The starting design is a 93-residue minibinder that lies against its target, a phage tail assembly protein from Roseovarius sp. HI0049, mainly through its second helix. The complexes described here are computer models, and every binding outcome is a prediction drawn from them.

Target sequence, possibly one domain of the protein: MTKLKLEVPISHGGRTIRAVRIRRIPNRYIPKLCRAAEGDAFGFAEVAVALMTRLPEEVVGEFDAADFKRLALMLDRAIPKKLTTR

Starting binder: MSKEEILKKFDKLVKKVRKILAKSSEGDAQFIYINLRLQKLEIRILFEDKNHGDIIEEAIELLEDNIDEVEDKKELKKILKKFKKLKKKVRAS

Predicted complex (target, then binder):
């Protein structure tokens, strides 16, 4: 589990988000990722970042572009290279 | 070749791979993760301004590493040839 400090903190719902945790995406959300993959690459990246940070997509849409890019490029940490139970 | 053209052609090939893998043995979640790894490479093309040929090469290697497990090997080999052609075009630009 990785924690990433945002270069530009964002405000949402009256609170400030200064860092995000990068978590593995639970298997139950893999179908959502597969559906997002039918659309464009940016839309897929938004869904993936939201799932890996456990934040709503509308919050992810408020990230500074550089922070979003860094998170999108870390997707390998959130999606396993192969399906494994252990 | 412009980044936009590269992304469009790469996306089209990735979507064809997804359809080929969906026809394989039912319930094989490993192919789902292969498809998601290809989507991650597409994100790299979207955000990176150079080295797109190397990114396409990574896609080729991923598919070659897994082709023995794919039911419709003949169709996947056709798509692999198209990835290799795209890589060559991108590296020649």
């Amino acid at each position: 589990m990785t924690k990433l400090k945002l270069e530009v903190p964002i405000s949402h719902g009256g609170r400030t988000i200064r860092a995000v945790r990068i978590r593995r995406i639970p298997n139950r959300y893999i179908p959502k990722l597969c559906r997002a993959a039918e659309g464009d690459a940016f839309g897929f990246a938004e869904v993936a970042v939201a799932l890996m940070t456990r934040l709503p997509e509308e919050v992810v849409g408020e990230f500074d572009a550089a922070d979003f890019k860094r998170l999108a490029l870390m997707l390998d940490r959130a999606i396993p290279k192969k399906l494994t139970t252990r | 070749m412009s980044k936009e053209e590269i992304l469009k052609k790469f996306d089209k090939l990735v979507k064809k791979v997804r359809k080929i893998l969906a026809k394989s043995s039912e319930g094989d979640a490993q192919f789902i993760y292969i498809n998601l790894r290809l989507q991650k490479l597409e994100i790299r093309i979207l955000f990176e301004d150079k080295n797109h040929g190397d990114i396409i090469e990574e896609a080729i290697e991923l598919l070659e590493d897994n082709i023995d497990e794919v039911e419709d090997k003949k169709e996947l080999k056709k798509i692999l040839k198209k990835f290799k052609k795209l890589k060559k075009k991108v590296r020649a630009s």

Along the second helix, the binder's Leu36, Ile43, Leu46 and Phe47 cover a largely nonpolar surface that includes the target's Leu33, Phe42, Phe44, Ala72 and Ile79. The binder's Lys40 forms a salt bridge with the target's Asp76. From the first helix, Lys15 and Arg18 hydrogen-bond to the target backbone at Gly39 and Ala37, respectively. Mutations always refer to the binder, and each mutant is built on the running best.

## Mutant 1

Lys40Leu/Phe47Leu is predicted to harm binding. Leucine cannot reproduce the salt bridge from Lys40 to the target's Asp76, and it offers less surface than the Phe47 ring, which lies against the target's Phe42, Phe68, Lys69 and Ala72. The mutant has no reliable placement on the target, so neither explanation can be checked.

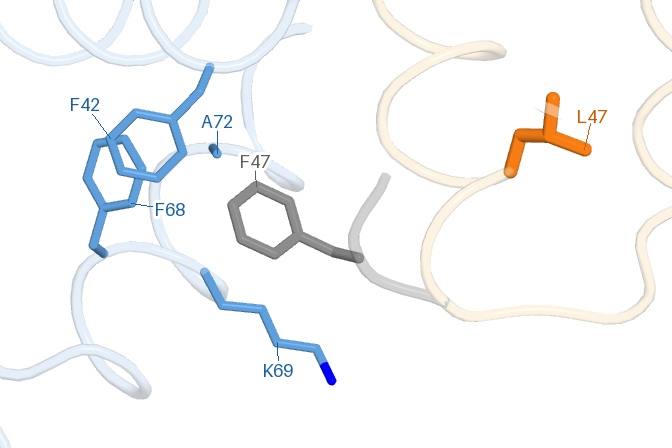
Phe47Leu laid onto the earlier pose near the target's Phe42, Phe68, Lys69 and Ala72, with the old side chain gray, the new one orange and target residues blue. These views use one predicted model apiece and draw its polar contacts as dashes; the text counts only contacts that most of the models share.

## Mutant 2

The Ala29Phe/Phe47Tyr mutant is modelled as a weaker binder than the running best. It puts a large ring where Ala29 only grazes the target's Leu83, and adds a hydroxyl to the ring at 47. Either could be awkward to accommodate, but the docking is too uncertain to tell.

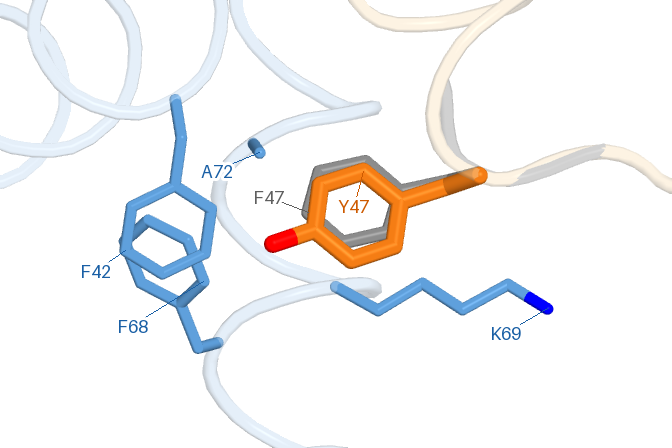
Phe47Tyr superimposed on the earlier pose, beside the target's Phe42, Phe68, Lys69 and Ala72.

## Mutant 3

The computed affinity of Arg18His/Tyr33Glu/Leu36Met trails that of the running best. Several parts of the interface change together: Arg18 at the target's Ala37, Tyr33 against its Asn27, Pro80 and Leu83, and Leu36 among its Ile30, Leu33, Phe44 and Ile79. No dependable arrangement emerges to show which matters.

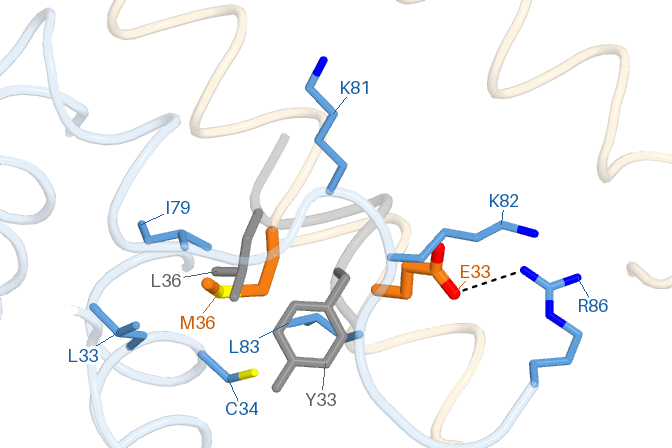
Tyr33Glu and Leu36Met with the target's Leu33, Ile79, Lys82 and Leu83.

## Mutant 4

The Ala29Leu/Arg44Met/Phe47Ile mutant is expected to bind less tightly than the running best. Ala29 and Arg44 only brush the target, at Leu83 and Leu73, whereas Phe47 is well engaged. The mutant gives up a charge and an aromatic ring, but its position on the target is unresolved and the cause stays open.

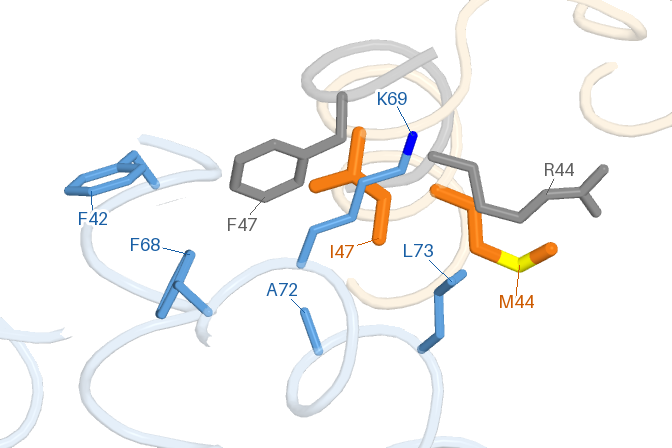
Phe47Ile and Arg44Met near the target's Phe42, Phe68, Ala72 and Leu73.

## Mutant 5

With Arg18Gln/Gln30Leu/Lys40Met, predicted recognition of the target is far better. Met40 trades the salt bridge for contact with the target's Phe44, Leu75, Asp76 and Ile79. A flexible, uncharged chain plausibly suits this mostly nonpolar patch better than lysine, although no mutant tests it alone. Gln18 keeps the backbone hydrogen bond to the target's Ala37, and Leu30 makes no lasting contact.

Nearby, the binder's Ile32 gains the target's Ile30 and Leu83, while Tyr33 loses its original partners. All three mutations are carried forward.

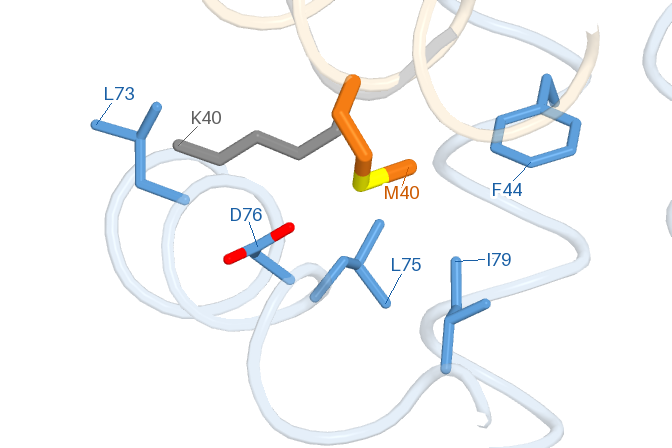
Lys40Met among the target's Phe44, Leu75, Asp76 and Ile79.

## Mutant 6

For Arg44Ile/Lys87Glu, the predicted consequence is a loss in binding. Ile44 skims the target's Leu73 much as arginine does, and position 87, on the fourth helix, stays clear of the target. The binder's Phe47 loses a contact with Leu73 that it has in the running best, but the contacts otherwise explain little.

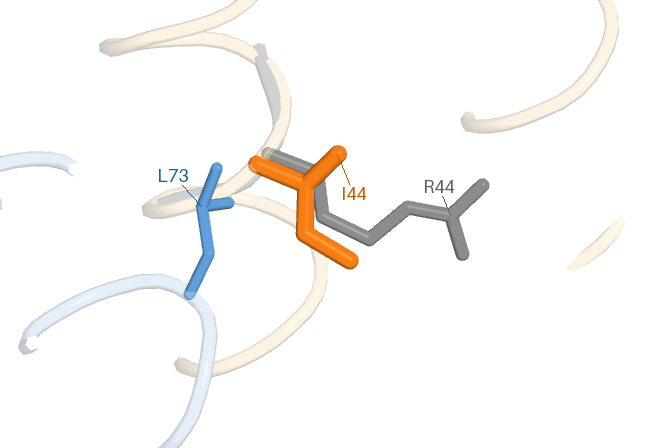
Arg44Ile beside the target's Leu73.

## Mutant 7

Ile43Val is predicted to be highly beneficial for binding. Valine, one carbon smaller, retains the target's Phe44, Ala45 and Ala72 and adds Ala41. Because this is a single mutation, the gain belongs to it. A likely reading is that the shallow, alanine-lined surface leaves little room, and a shorter branched side chain lets the helix seat more snugly. Val43 joins the running best.

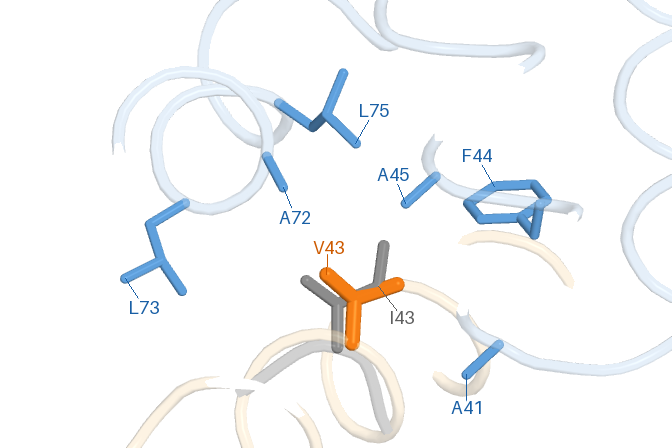
Ile43Val facing the target's Ala41, Phe44, Ala45 and Ala72.

## Mutant 8

The Gln39Asp/Arg44Lys/Phe47Met mutant is modelled as a far weaker binder than the running best, and finds no convincing orientation. Gln39 lies against the target's Ala37 and Phe44 and hydrogen-bonds to the Ala37 backbone. A short, charged aspartate may be costly to bury there. However, the Arg44 contact with the target's Leu73 and the broad Phe47 patch are altered too.

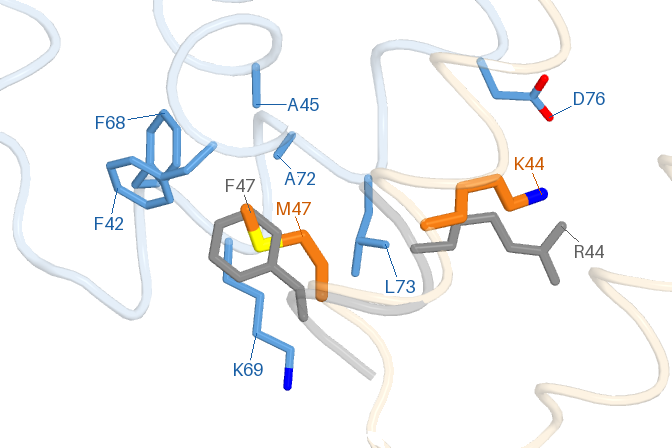
Phe47Met and Arg44Lys near the target's Phe68, Lys69, Ala72 and Leu73.

## Mutant 9

The computed affinity of Gln39Met/Glu42Ala exceeds that of the running best. Met39 keeps the contacts with the target's Ala37 and Phe44 but gives up the hydrogen bond, while Ala42 touches the target's Ala41 more lightly than glutamate does. Both mutations remove polar groups from beside nonpolar surface, which may lower the cost of shedding water. Their contributions cannot be separated, and both are kept.

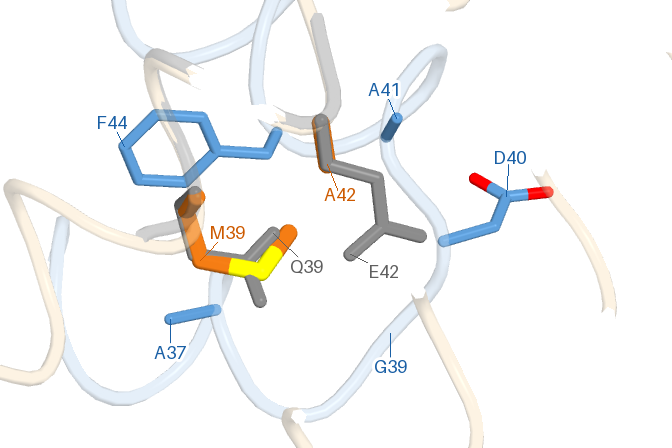
Gln39Met and Glu42Ala near the target's Ala37, Ala41 and Phe44.

## Mutant 10

The Glu4Lys/Tyr33Phe/Arg37Lys mutant is expected to bind about as tightly as the running best. In the running best, Arg37 supplies a salt bridge to the target's Asp76. Lys37 preserves it, though close to the like charge of the target's Lys81. The ring at 33 shifts from the target's Lys82 to Lys81 and Thr84, and position 4 remains outside the interface. The mutations are not adopted.

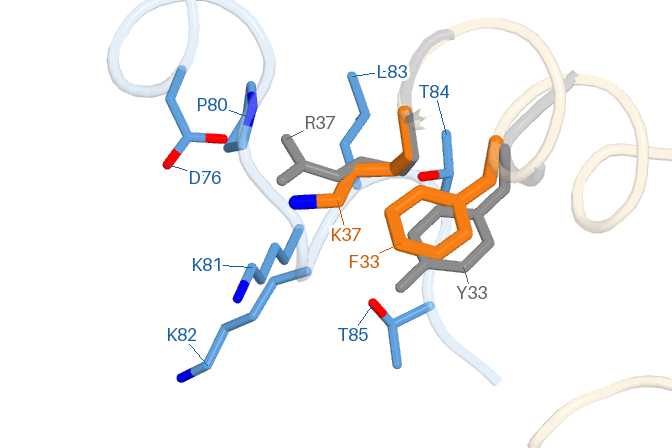
Arg37Lys and Tyr33Phe with the target's Asp76, Lys81, Lys82 and Thr84.

## Mutant 11

With Asp11Phe/Gln18Phe, modelled recognition is poorer. Phe11 gains contact with the target's loop at Gly39 and Asp40, but Phe18 loses the hydrogen bond to the target's Ala37 and finds no replacement. The binder's Lys15 also swaps its close contact with the target's Glu38 for a hydrogen bond to that residue's backbone. This polar edge may be better served by hydrogen-bonding side chains than by rings.

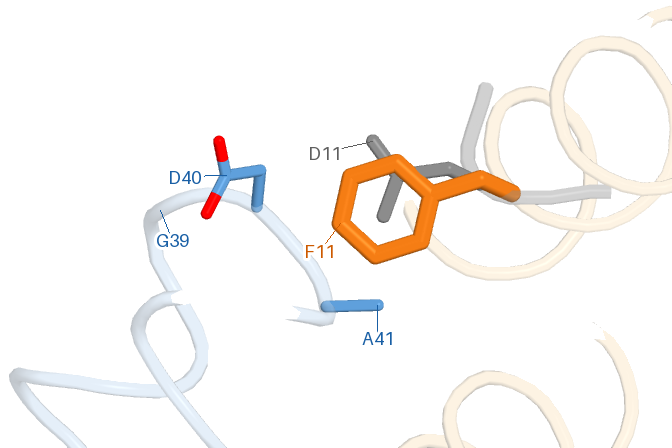
Asp11Phe beside the target's Gly39, Asp40 and Ala41.

## Mutant 12

Glu71Lys makes no appreciable difference to predicted complex formation. Position 71 sits in a binder loop, and neither side chain engages the target, which probably explains why reversing the charge matters so little. Glu71 stays.

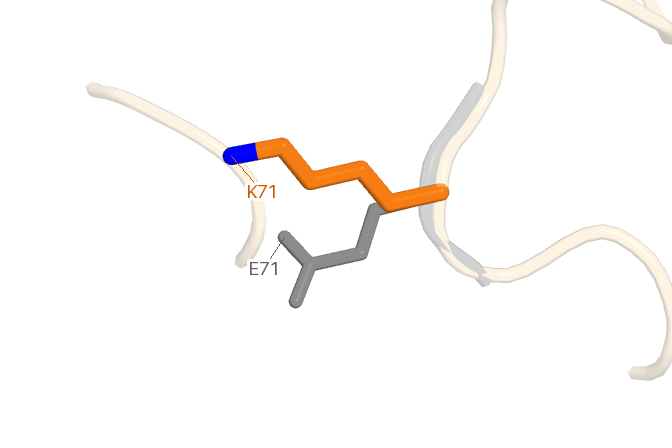
Glu71Lys, with no target residue near enough to be drawn.

## Mutant 13

Leu7Val/Asp11Gln/Glu48Tyr is predicted to be detrimental to binding. Yet Gln11 adds hydrogen bonds to the target backbone at Gly39 and Ala41, and Tyr48, in a loop, settles against the target's Leu73. Val7, like leucine, only skirts the target's Ala41. The binder's Lys15 rearranges at Glu38 as in mutant 11, but the contacts do not clearly account for the decline.

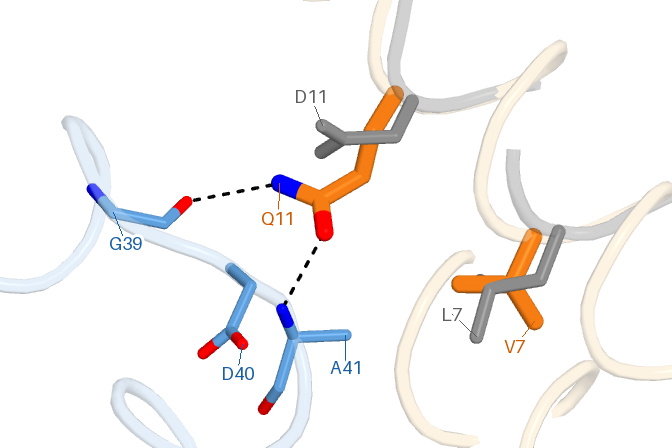
Asp11Gln and Leu7Val near the target's Gly39, Asp40 and Ala41.

## Mutant 14

The Ile32Leu/Tyr33Arg/Phe47Tyr mutant is a weaker predicted binder than the running best. Leu32 keeps the target's Cys34 but loses Ile30. Arg33 leaves the target's Lys82, perhaps through charge repulsion. Tyr47 retains the neighbors of phenylalanine but not its backbone hydrogen bond to the target's Lys69. The binder's Arg37 salt bridge and the Lys15 contacts with Ala37 and Glu38 also disappear, so the damage appears widely spread.

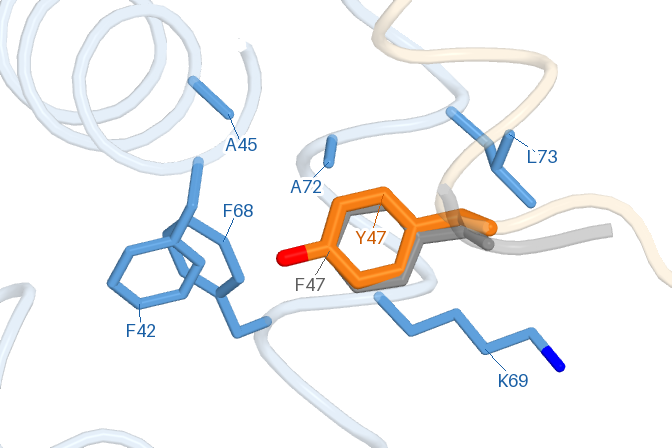
Phe47Tyr among the target's Phe68, Lys69, Ala72 and Leu73.

## Mutant 15

The computed affinity of Tyr33Phe roughly equals that of the running best. The ring still rests on the target's Lys82 and now reaches Lys81 as well. The tyrosine hydroxyl seems to contribute little beside this loop, but removing it brings no clear gain, and Tyr33 remains.

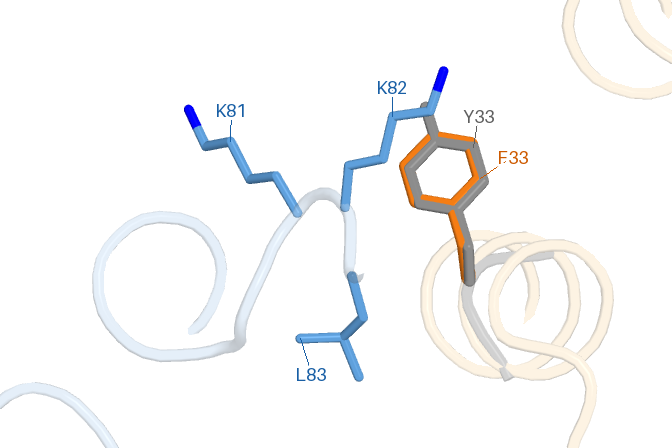
Tyr33Phe beside the target's Lys81, Lys82 and Leu83.

## Mutant 16

The Arg37Lys mutant is expected to bind about as tightly as the running best. The salt bridge to the target's Asp76 survives, suggesting that either positive side chain serves. Elsewhere, the binder's Leu36 gains the target's Cys34 while Ile32 loses Ile30. Arg37 is retained.

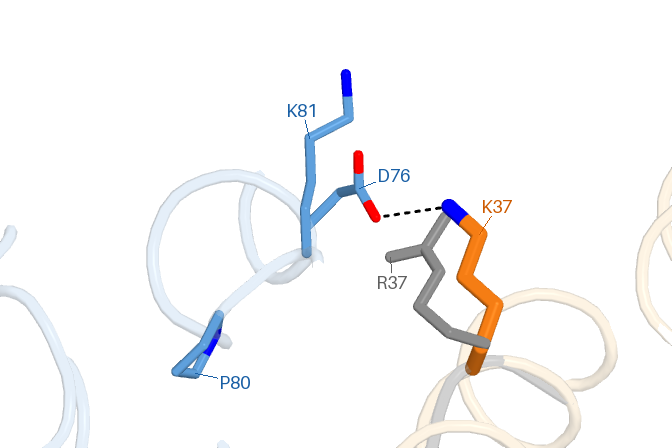
Arg37Lys near the target's Asp76, Pro80 and Lys81.

## Mutant 17

With Glu5Lys/Tyr33Phe, predicted recognition is intact. Phe33 again lies against the target's Lys81 and Lys82, and position 5, on the first helix, has no regular partner on the target. A new contact between the binder's Ala29 and the target's Leu83 brings no evident benefit, and the running best is unchanged.

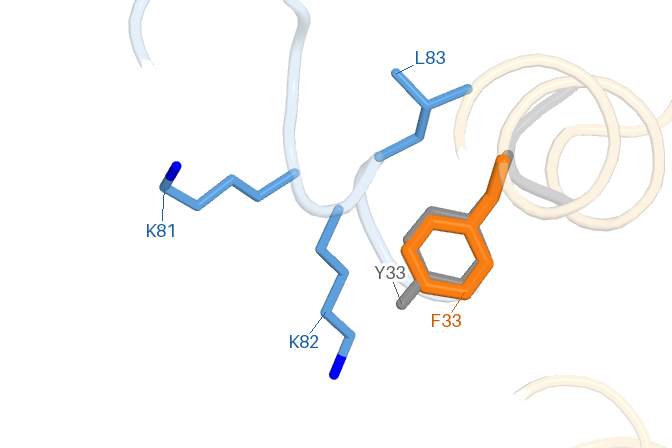
Tyr33Phe with the target's Lys81, Lys82 and Leu83.

## Mutant 18

For Ile32Leu/Asn35Tyr/Arg37Leu, the modelled consequence is a loss in binding. Leu37 cannot pair with the target's Asp76 and only brushes Pro80 and Lys81, while Leu32 again loses the target's Ile30. Tyr35 hydrogen-bonds to the target's Ala37 backbone, but the binder's Gln18 lets go of it, so that bond is an exchange. The missing salt bridge is a plausible cause, though it is not isolated.

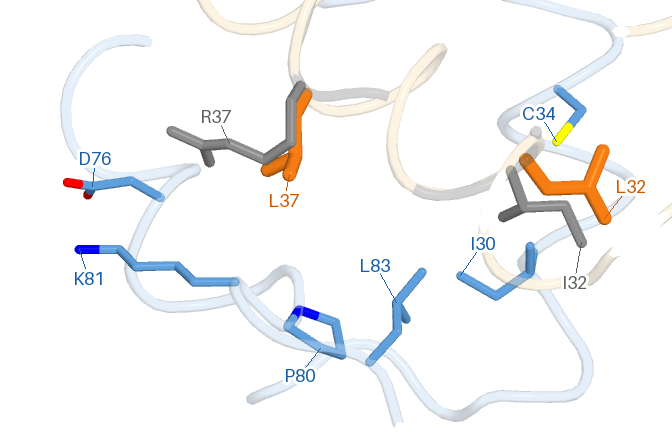
Arg37Leu and Ile32Leu near the target's Ile30, Cys34, Asp76 and Lys81.

## Mutant 19

Phe47Ile is predicted to be inconsequential for binding. Isoleucine loses the target's Phe68 but keeps Lys69, Ala72 and Leu73, along with the backbone hydrogen bond. The binder's Val43 loses the target's Ala72, while Leu7 gains Ala41. An aromatic ring therefore seems dispensable in this background, which cautions against blaming position 47 alone for earlier losses. Phe47 stays.

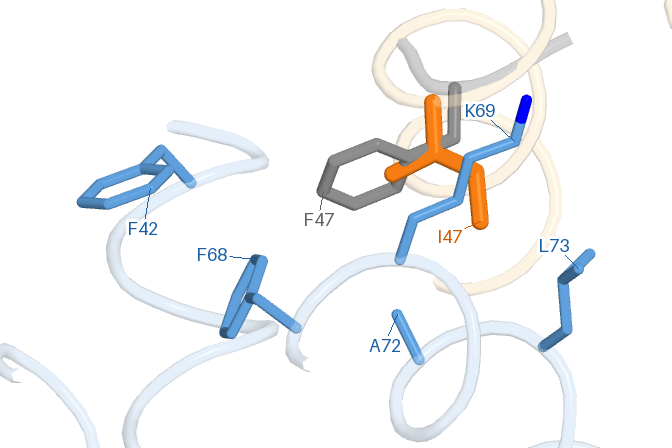
Phe47Ile facing the target's Phe68, Lys69, Ala72 and Leu73.

## What the target asks of a binder

The best design overall is mutant 9, which carries Arg18Gln/Gln30Leu/Gln39Met/Lys40Met/Glu42Ala/Ile43Val. Its interface is modelled with confidence, and it is predicted to bind far better than the starting design.

Final binder: MSKEEILKKFDKLVKKVQKILAKSSEGDALFIYINLRLMMLAVRILFEDKNHGDIIEEAIELLEDNIDEVEDKKELKKILKKFKKLKKKVRAS

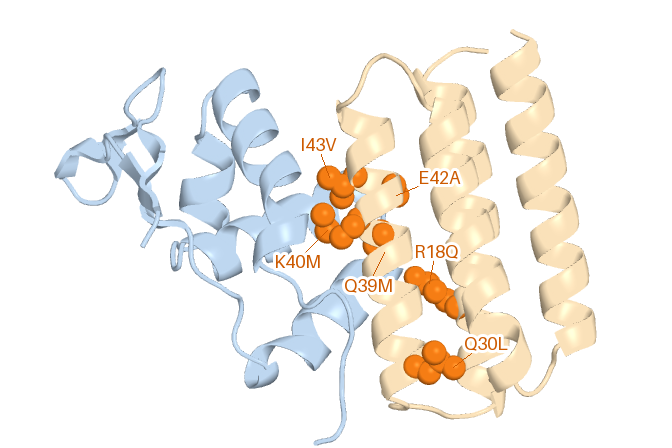
The final complex, with the target pale blue, the binder pale orange and side chains that differ from the start as orange spheres.

The predictions favor a nonpolar helical face centered on the target's Phe44. The binder's Leu36, Met39 and Met40 cover the region from the target's Leu33 and Ala37 across to Leu75 and Ile79, with Ile32 extending it to Ile30 and Cys34. The clearest single preference is at binder position 43, where the smaller valine outperforms isoleucine. Leu46 covers the target's Ala41 and Phe42, and position 47 accepts phenylalanine or isoleucine against Ala72 and Leu73.

Around this face, the models favor arginine or lysine at binder position 37, paired with the target's Asp76, and hydrogen-bond donors at 15 and 18, directed at the target backbone around Ala37 and Gly39. Tyrosine and phenylalanine serve equally at 33, and the charge reversals at 4, 5 and 71 appear neutral.

Extra bulk at 43 is best avoided. On the weaker evidence of combined mutations, so are charged side chains at 39 and 40, leucine at 32, replacement of Arg44, and loss of the polar groups at 18 and 37. Added contacts at the rim do not by themselves make for a better predicted binder.